Engineer: The target is acyl carrier protein from Phascolarctobacterium sp.: MELKEKLALIEEIFDVEEGSLTPETLLADVDEWDSIAALSLIVMLDENFEKTVSGAQIKALESVNDILVYMN

The starting nanobody is: QVQLQESGGGLVQAGGSLRLSCAASGQTLSSYITGWFRQAPGKEREFVALINRRSRLGYYADSVQGRFTISRDNAETTVYLQMNSLKPEDTAVYYCAATRGYSVFFASKYDYWGQGTQVTVSS

Backbone model:
Amino acid sequence: MELKEKLALIEEIFDVEEGSLTPETLLADVDEWDSIAALSLIVMLDENFEKTVSGAQIKALESVNDILVYMN
Amino acid sequence: QVQLQESGGGLVQAGGSLRLSCAASGQTLSSYITGWFRQAPGKEREFVALINRRSRLGYYADSVQGRFTISRDNAETTVYLQMNSLKPEDTAVYYCAATRGYSVFFASKYDYWGQGTQVTVSS
Repeated sequence: MELKEKLALIEEIFDVEEGSLTPETLLADVDEWDSIAALSLIVMLDENFEKTVSGAQIKALESVNDILVYMN
Repeated sequence: QVQLQESGGGLVQAGGSLRLSCAASGQTLSSYITGWFRQAPGKEREFVALINRRSRLGYYADSVQGRFTISRDNAETTVYLQMNSLKPEDTAVYYCAATRGYSVFFASKYDYWGQGTQVTVSS
């Protein structure tokens, strides 16, 4: 899966404009990054990448790139 | 396009059980996340449960965790919601919904909906 496609999945979860996120984007700067977005991310990582991510791992995320590390 | 039809609703006393069914036609549910939402009078539709399309893991709203179980048949044409230990607060119209999207806890993000089935829990 290409980087642009991975970013599009994350943008859909956050319900933000296409192309608005970069790997360097800090999650603290994304107002849409909330507990519901975190739950949707857990579901998406399980569905598309077969990754089981704990609540502690979700809380450790700081940037979009930290999410991208799970998307392999 | 997938078409969804709920069944199994009815009147039940508090503490009782019901099993809802959501039958898919047109396509199987294998490429969809399928979930249940409910709407009480005067309220917005709220998330109840969903089942992943691949792992078949269920995810539940806090208000139903431990009481409701979502499952899907092996043919991937029917999703079930087993509702145990029902409370009057569970009274609502229950809707089956399906999506290929990823923001799965919001009703507005689901593309396909059934017509709903009434569940009434009396005290």

How does it sit?

Analyst: Every structure and outcome here is a computer prediction, with nothing measured experimentally. Numbering runs sequentially along each chain. The binder's CDR2 loop meets the target's acidic Asp46 and Glu47. CDR3 covers hydrophobic target residues, including Leu9, Ile13, Ile36, Leu39, Val43 and Met44, while binder Lys109 pairs with target Asp15.

Engineer: The first round makes L57T and F105G. Binder Leu57 grazes target Asp46, and Phe105 rests on target Ile36, Leu39, Ser40 and Val43. What happens?

Analyst: Computed binding goes up, making this the parent sequence. Both new residues make little contact, but binder Phe47 and Leu50 now reach target Leu39 and Val43, respectively. Removing the ring may let the nanobody settle closer, though neither substitution is isolated.

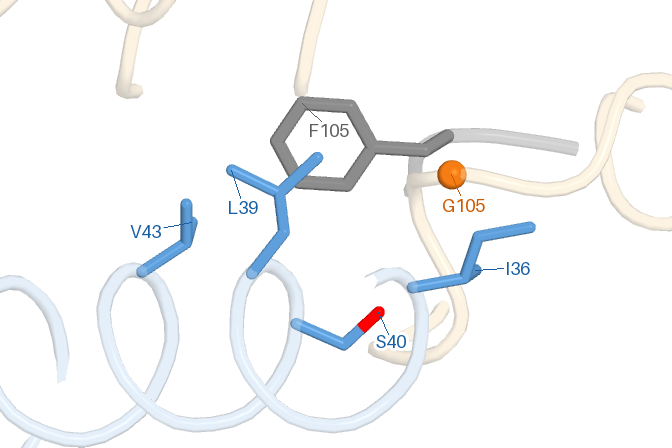
F105G, with the old residue gray, the new orange, and target Ile36, Leu39, Ser40 and Val43 blue. The close-ups each come from a single predicted structure, whose polar contacts are dashed; some don't hold up in repeat predictions, and the text doesn't count them.

Engineer: What about S55R, where serine hydrogen-bonds to target Asp46?

Analyst: Computed binding holds level, so serine stays. Arginine forms salt bridges with target Asp46 and Glu50, but the cost of shedding water may offset them.

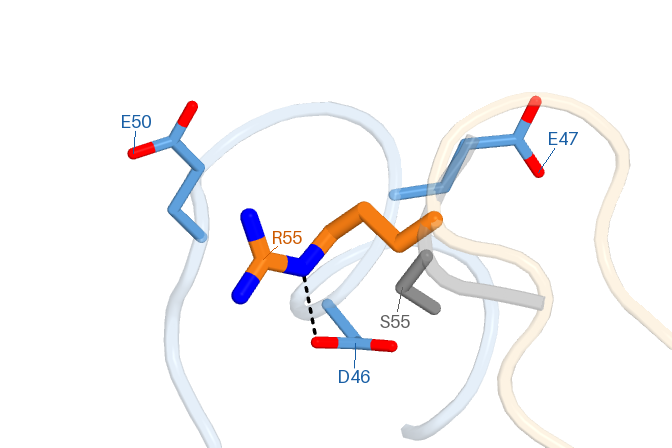
S55R with target Asp46, Glu47 and Glu50.

Engineer: And N52T? That asparagine also hydrogen-bonds to target Asp46.

Analyst: The modelled interface improves, and the substitution is kept. Threonine and binder Ile33 lie against target Glu47, while binder Arg54 pairs with target Glu50. The compact, branched side chain probably helps its neighbours fit.

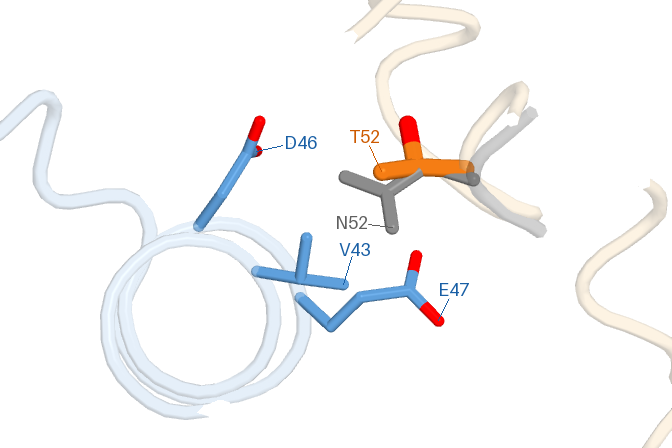
N52T with target Val43, Asp46 and Glu47.

Engineer: S103R replaces a serine bonded to the backbone of target Glu12. Does it matter?

Analyst: Predicted binding barely moves, and the parent sequence stands. Arginine bonds to the target's Ile13 backbone and pairs with its Asp15, which binder Lys109 releases. One salt bridge apparently just replaces another.

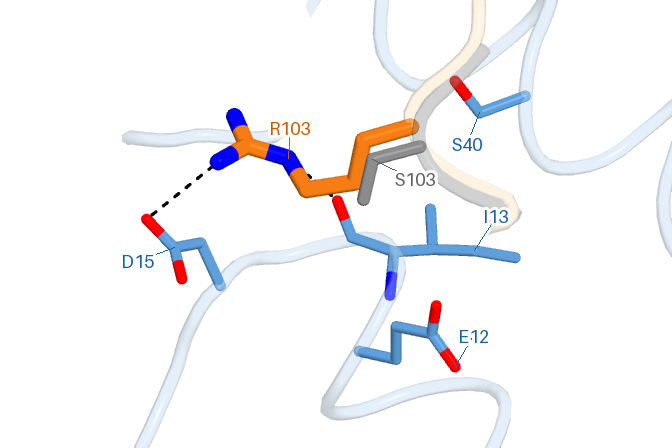
S103R with target Glu12, Ile13, Asp15 and Ser40.

Engineer: How about Y59M with G101K? Tyrosine touches target Leu39, Ile42 and Val43 and hydrogen-bonds to Asp46, while glycine skims target Glu12.

Analyst: The pair is disfavored by the calculation and dropped. Methionine loses target Val43 and Asp46, lysine gains nothing, and binder Arg54 loses its bonds to target Glu47 and Glu50. The missing ring and hydroxyl may matter, but either substitution could be responsible.

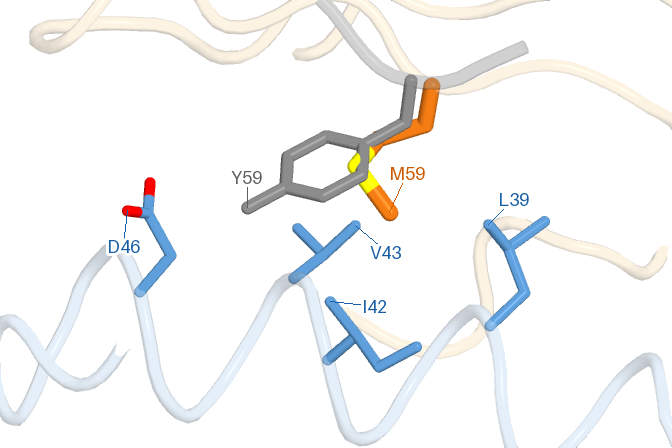
Y59M with target Leu39, Ile42, Val43 and Asp46.

Engineer: S55R comes up again, with serine still bonded to target Asp46. What is the result?

Analyst: This is a better predicted binder, and it becomes the parent sequence. Arginine forms a salt bridge with target Asp46 and hydrogen-bonds to the target's Thr52 and Glu50 backbone. Only N52T separates the two attempts, so it plausibly positions the loop for this reach.

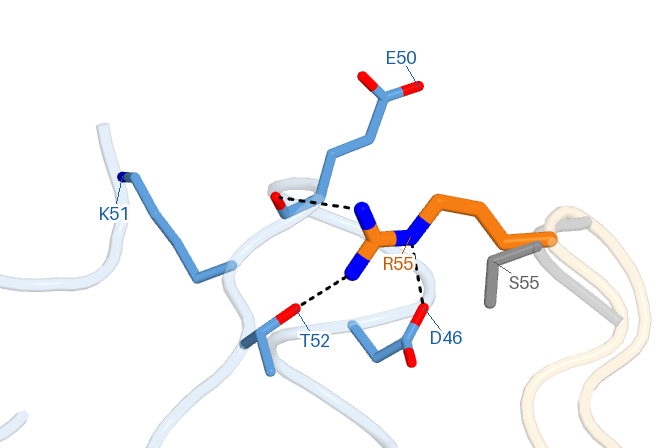
S55R with target Asp46, Glu50, Lys51 and Thr52.

Engineer: Next come R54H, R56G, F106L and A107P. Binder Arg54 engages target Glu47 and Glu50, Phe106 touches target Ile36, and the other two lack lasting contacts.

Analyst: The calculation favors the set, and all four carry forward. Histidine gives up target Glu50 but nestles against target Glu47 with added hydrogen bonds, and leucine keeps target Ile36. Glycine and proline have no steady partners and may reshape their loops. The credit cannot be divided.

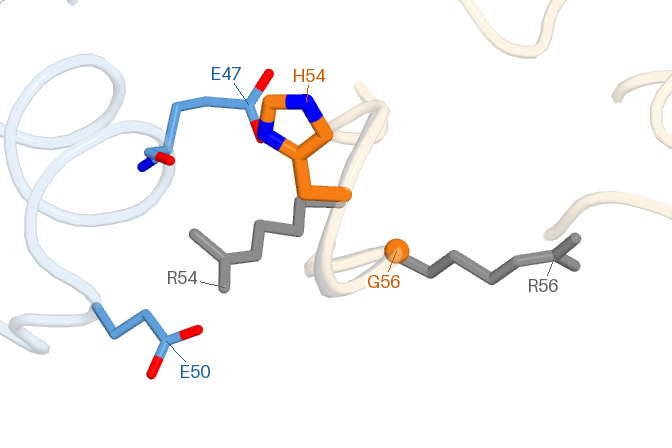
R54H and R56G with target Glu47 and Glu50.

Engineer: What does I33D do in CDR1, where isoleucine leans on target Glu47?

Analyst: Computed binding goes down, so isoleucine remains. Aspartate puts a negative charge beside that glutamate, and binder His54 loses contacts with it. Repulsion is the likely cause.

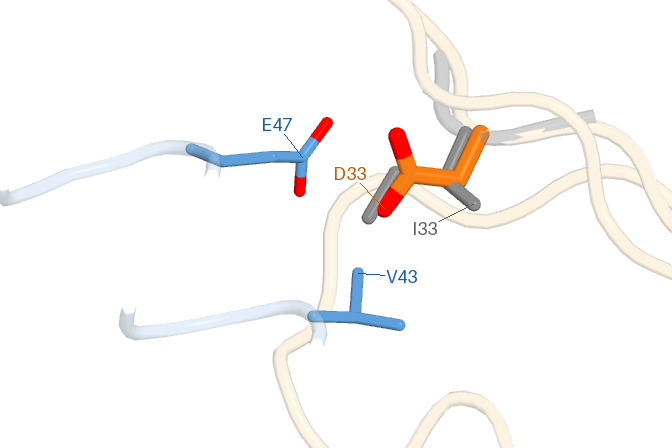
I33D with target Val43 and Glu47.

Engineer: Consider H54K, T57Y, Y102W and L106F. Histidine bonds to target Glu47, threonine bonds to target Asp46, and leucine touches target Ile36. Tyrosine lies across target Leu9, Glu12, Met44 and Glu47 and bonds to Asn48.

Analyst: The modelled interface deteriorates, and none is kept. Lysine gains target Glu50 but holds Glu47 less closely, while phenylalanine retains target Ile36. The new tyrosine and tryptophan lose the hydrogen bonds to target Asp46 and Asn48. Together, those polar losses may explain it.

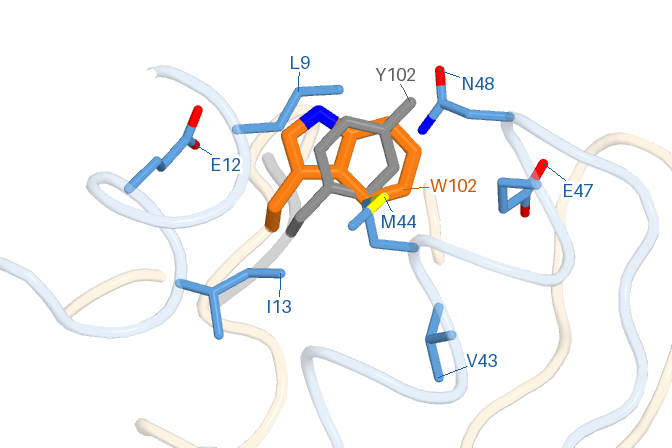
Y102W with target Leu9, Glu12, Ile13, Val43, Met44, Glu47 and Asn48.

Engineer: And T52K, replacing the binder threonine that sits against target Glu47?

Analyst: It gives a poorer predicted binder and is set aside. Lysine pairs with target Asp46, but binder His54 and Arg55 lose packing against target Glu47 and Glu50. The long side chain seems to displace its neighbours.

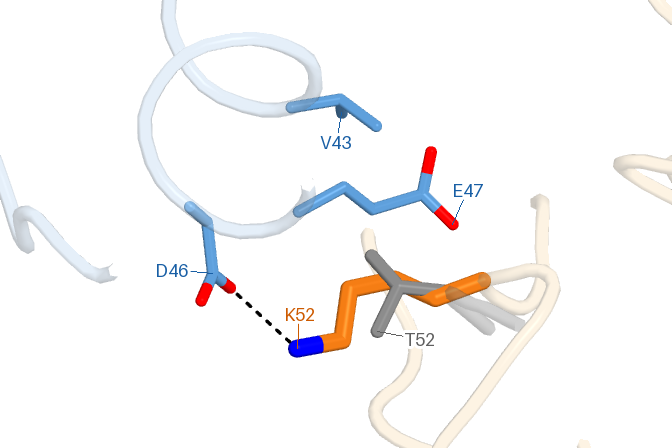
T52K with target Val43, Asp46 and Glu47.

Engineer: L50N and L106F change the leucines touching target Val43 and Ile36. How do they fare?

Analyst: Computed binding falls, and both leucines stay. Asparagine hardly reaches target Val43, while phenylalanine still meets target Ile36. Lost hydrophobic contact is a plausible cause, though the effects are not separated.

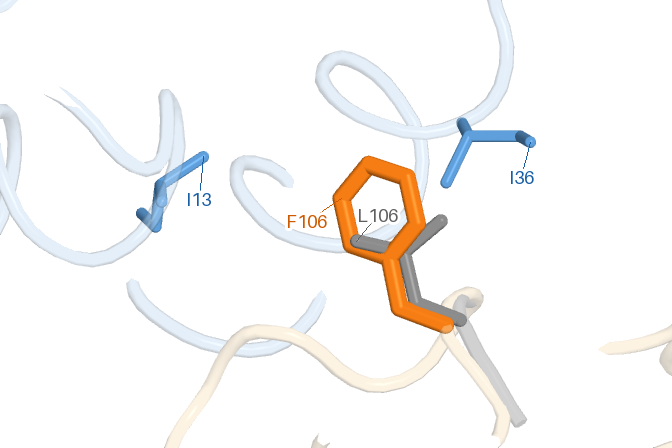
L106F with target Ile13 and Ile36.

Engineer: What about L106I alone, at that contact with target Ile36?

Analyst: The calculation shows no clear preference, so leucine is retained. Isoleucine makes the same contact, suggesting that either shape fits.

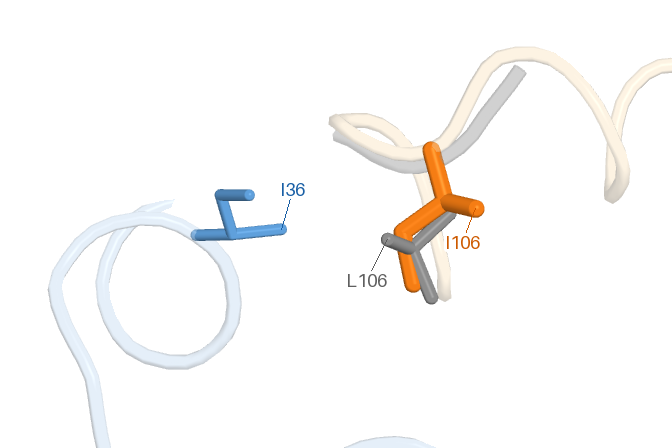
L106I with target Ile36.

Engineer: Now R53Y and Y102L. Arginine has a salt bridge to target Glu47, and tyrosine still spans target Leu9, Glu12, Met44, Glu47 and Asn48.

Analyst: Computed binding rises, and both join the parent sequence. Binder Tyr53 keeps the packing and backbone bond to target Glu47 without the charge. Binder Leu102 adds target Ile13 and preserves backbone bonds to target Glu12 and Ser40. Leucine may suit this hydrophobic patch better, but its share is unknown.

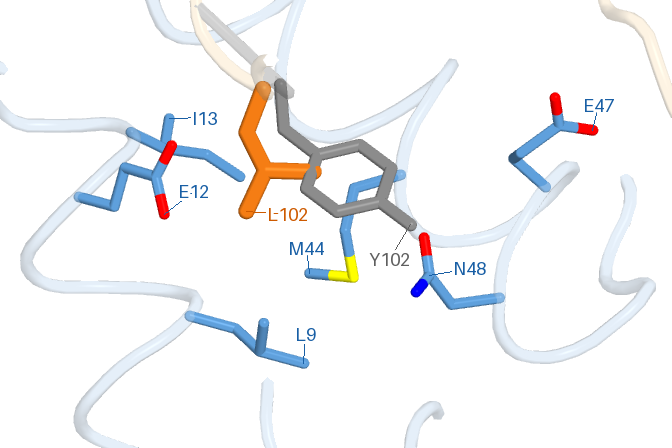
Y102L with target Leu9, Glu12, Ile13, Met44, Glu47 and Asn48.

Engineer: What follows from L50Y, at the leucine resting on target Val43?

Analyst: The modelled interface deteriorates sharply, so leucine stays. Tyrosine touches target Val43 and bonds to the target's Leu39 backbone, but binder Tyr59 loses its contact with that valine. The ring is probably too bulky here.

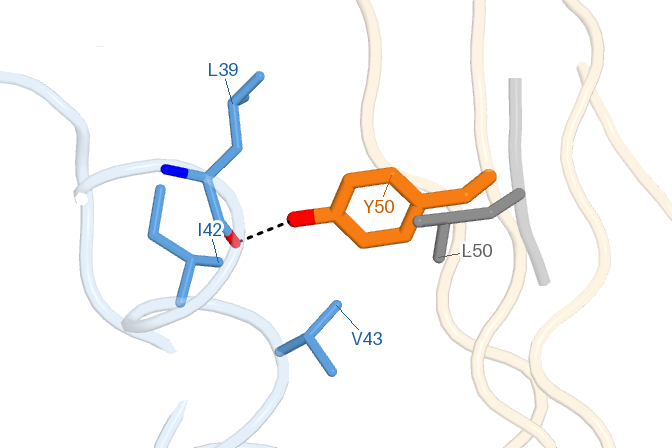
L50Y with target Leu39, Ile42 and Val43.

Engineer: Take L50F, H54G, L102F and S103Y. In order, the old residues meet target Val43, target Glu47, the target patch around Leu9 and Ile13, and the target's Glu12 backbone.

Analyst: This set is strongly disfavored by the calculation and discarded. Binder Phe50 loses target Val43, and binder Phe102 loses target Leu9, Glu12 and Ile13. Glycine keeps its backbone bond, and tyrosine reaches target Ile13. Crowding at binder position 50 would fit the previous round, though any of these could contribute.

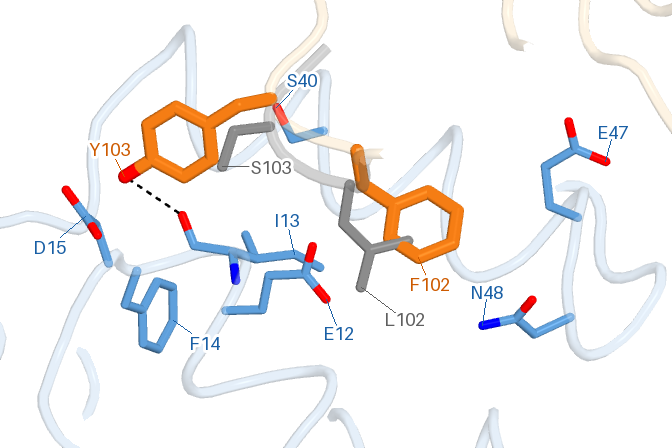
L102F and S103Y with target Glu12, Ile13, Phe14, Asp15, Ser40, Glu47 and Asn48.

Engineer: And Y59R with L102F? Tyrosine now contacts target Ile42, Val43 and Asp46, and leucine covers target Leu9, Glu12, Ile13 and Met44.

Analyst: The result is a poorer predicted binder, leaving the parent sequence unchanged. Arginine touches target Leu39 and Ile42 but misses Val43 and Asp46. Phenylalanine trades target Ile13 for Glu47 and Asn48. Either loss could account for the decline.

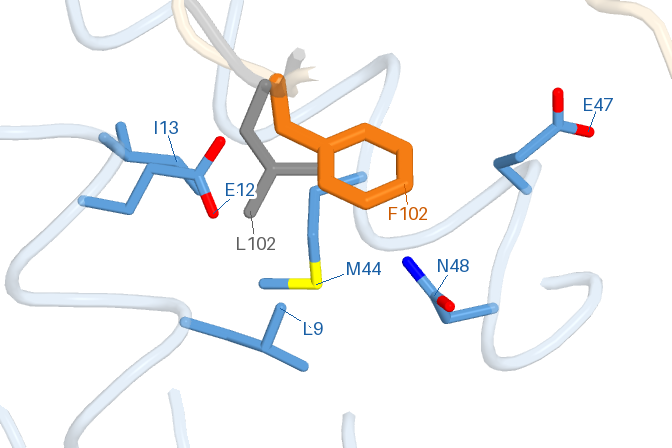
L102F with target Leu9, Glu12, Ile13, Met44, Glu47 and Asn48.

Engineer: What of S103E, at the serine bonded to the target's Glu12 backbone?

Analyst: Computed binding is about the same, and serine remains. Glutamate sits near the like charge of target Asp15, and binder Lys109 loses its salt bridge there. That pairing may contribute little.

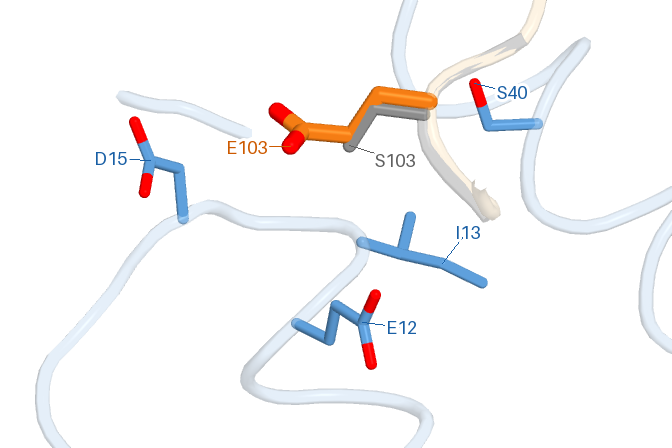
S103E with target Glu12, Ile13, Asp15 and Ser40.

Engineer: Which design comes out best overall?

Analyst: The one carrying N52T, R53Y, R54H, S55R, R56G, L57T, Y102L, F105G, F106L and A107P. It is a far better predicted binder than the start, with a confidently modelled interface.

Its sequence is: QVQLQESGGGLVQAGGSLRLSCAASGQTLSSYITGWFRQAPGKEREFVALITYHRGTGYYADSVQGRFTISRDNAETTVYLQMNSLKPEDTAVYYCAATRGLSVGLPSKYDYWGQGTQVTVSS

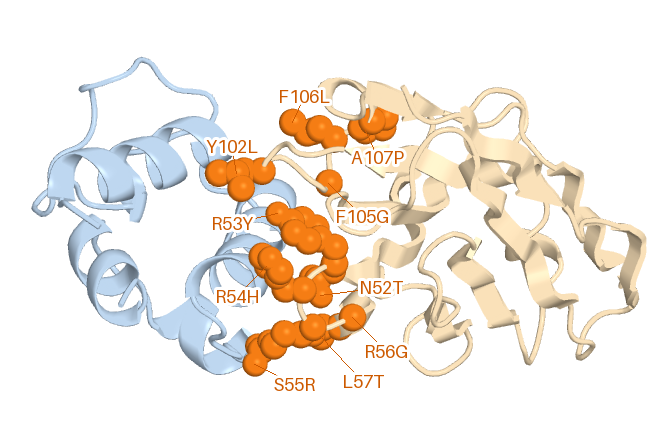
The final complex, with the target pale blue, the binder pale orange, and side chains that differ from the start as orange spheres.

Engineer: So what does this target want from a binder?

Analyst: Over its hydrophobic surface, the predictions favor mostly modest aliphatic side chains: binder Leu50 and Val104 on target Val43, Leu102 among target Leu9, Ile13 and Met44, and leucine or isoleucine at 106 on target Ile36. Binder Gly105 may leave them room.

Around target Asp46, Glu47 and Glu50, they favor packing and well-placed hydrogen bonds from binder Ile33, Tyr53, His54, Thr57 and Tyr59, with Arg55 supplying a salt bridge and a compact threonine at 52. Several of these preferences rest on grouped substitutions.

They disfavor aspartate at binder position 33, lysine at 52 and especially an aromatic ring at 50. Adding a salt bridge to this acidic target does not by itself raise computed binding, particularly when neighbouring contacts are lost.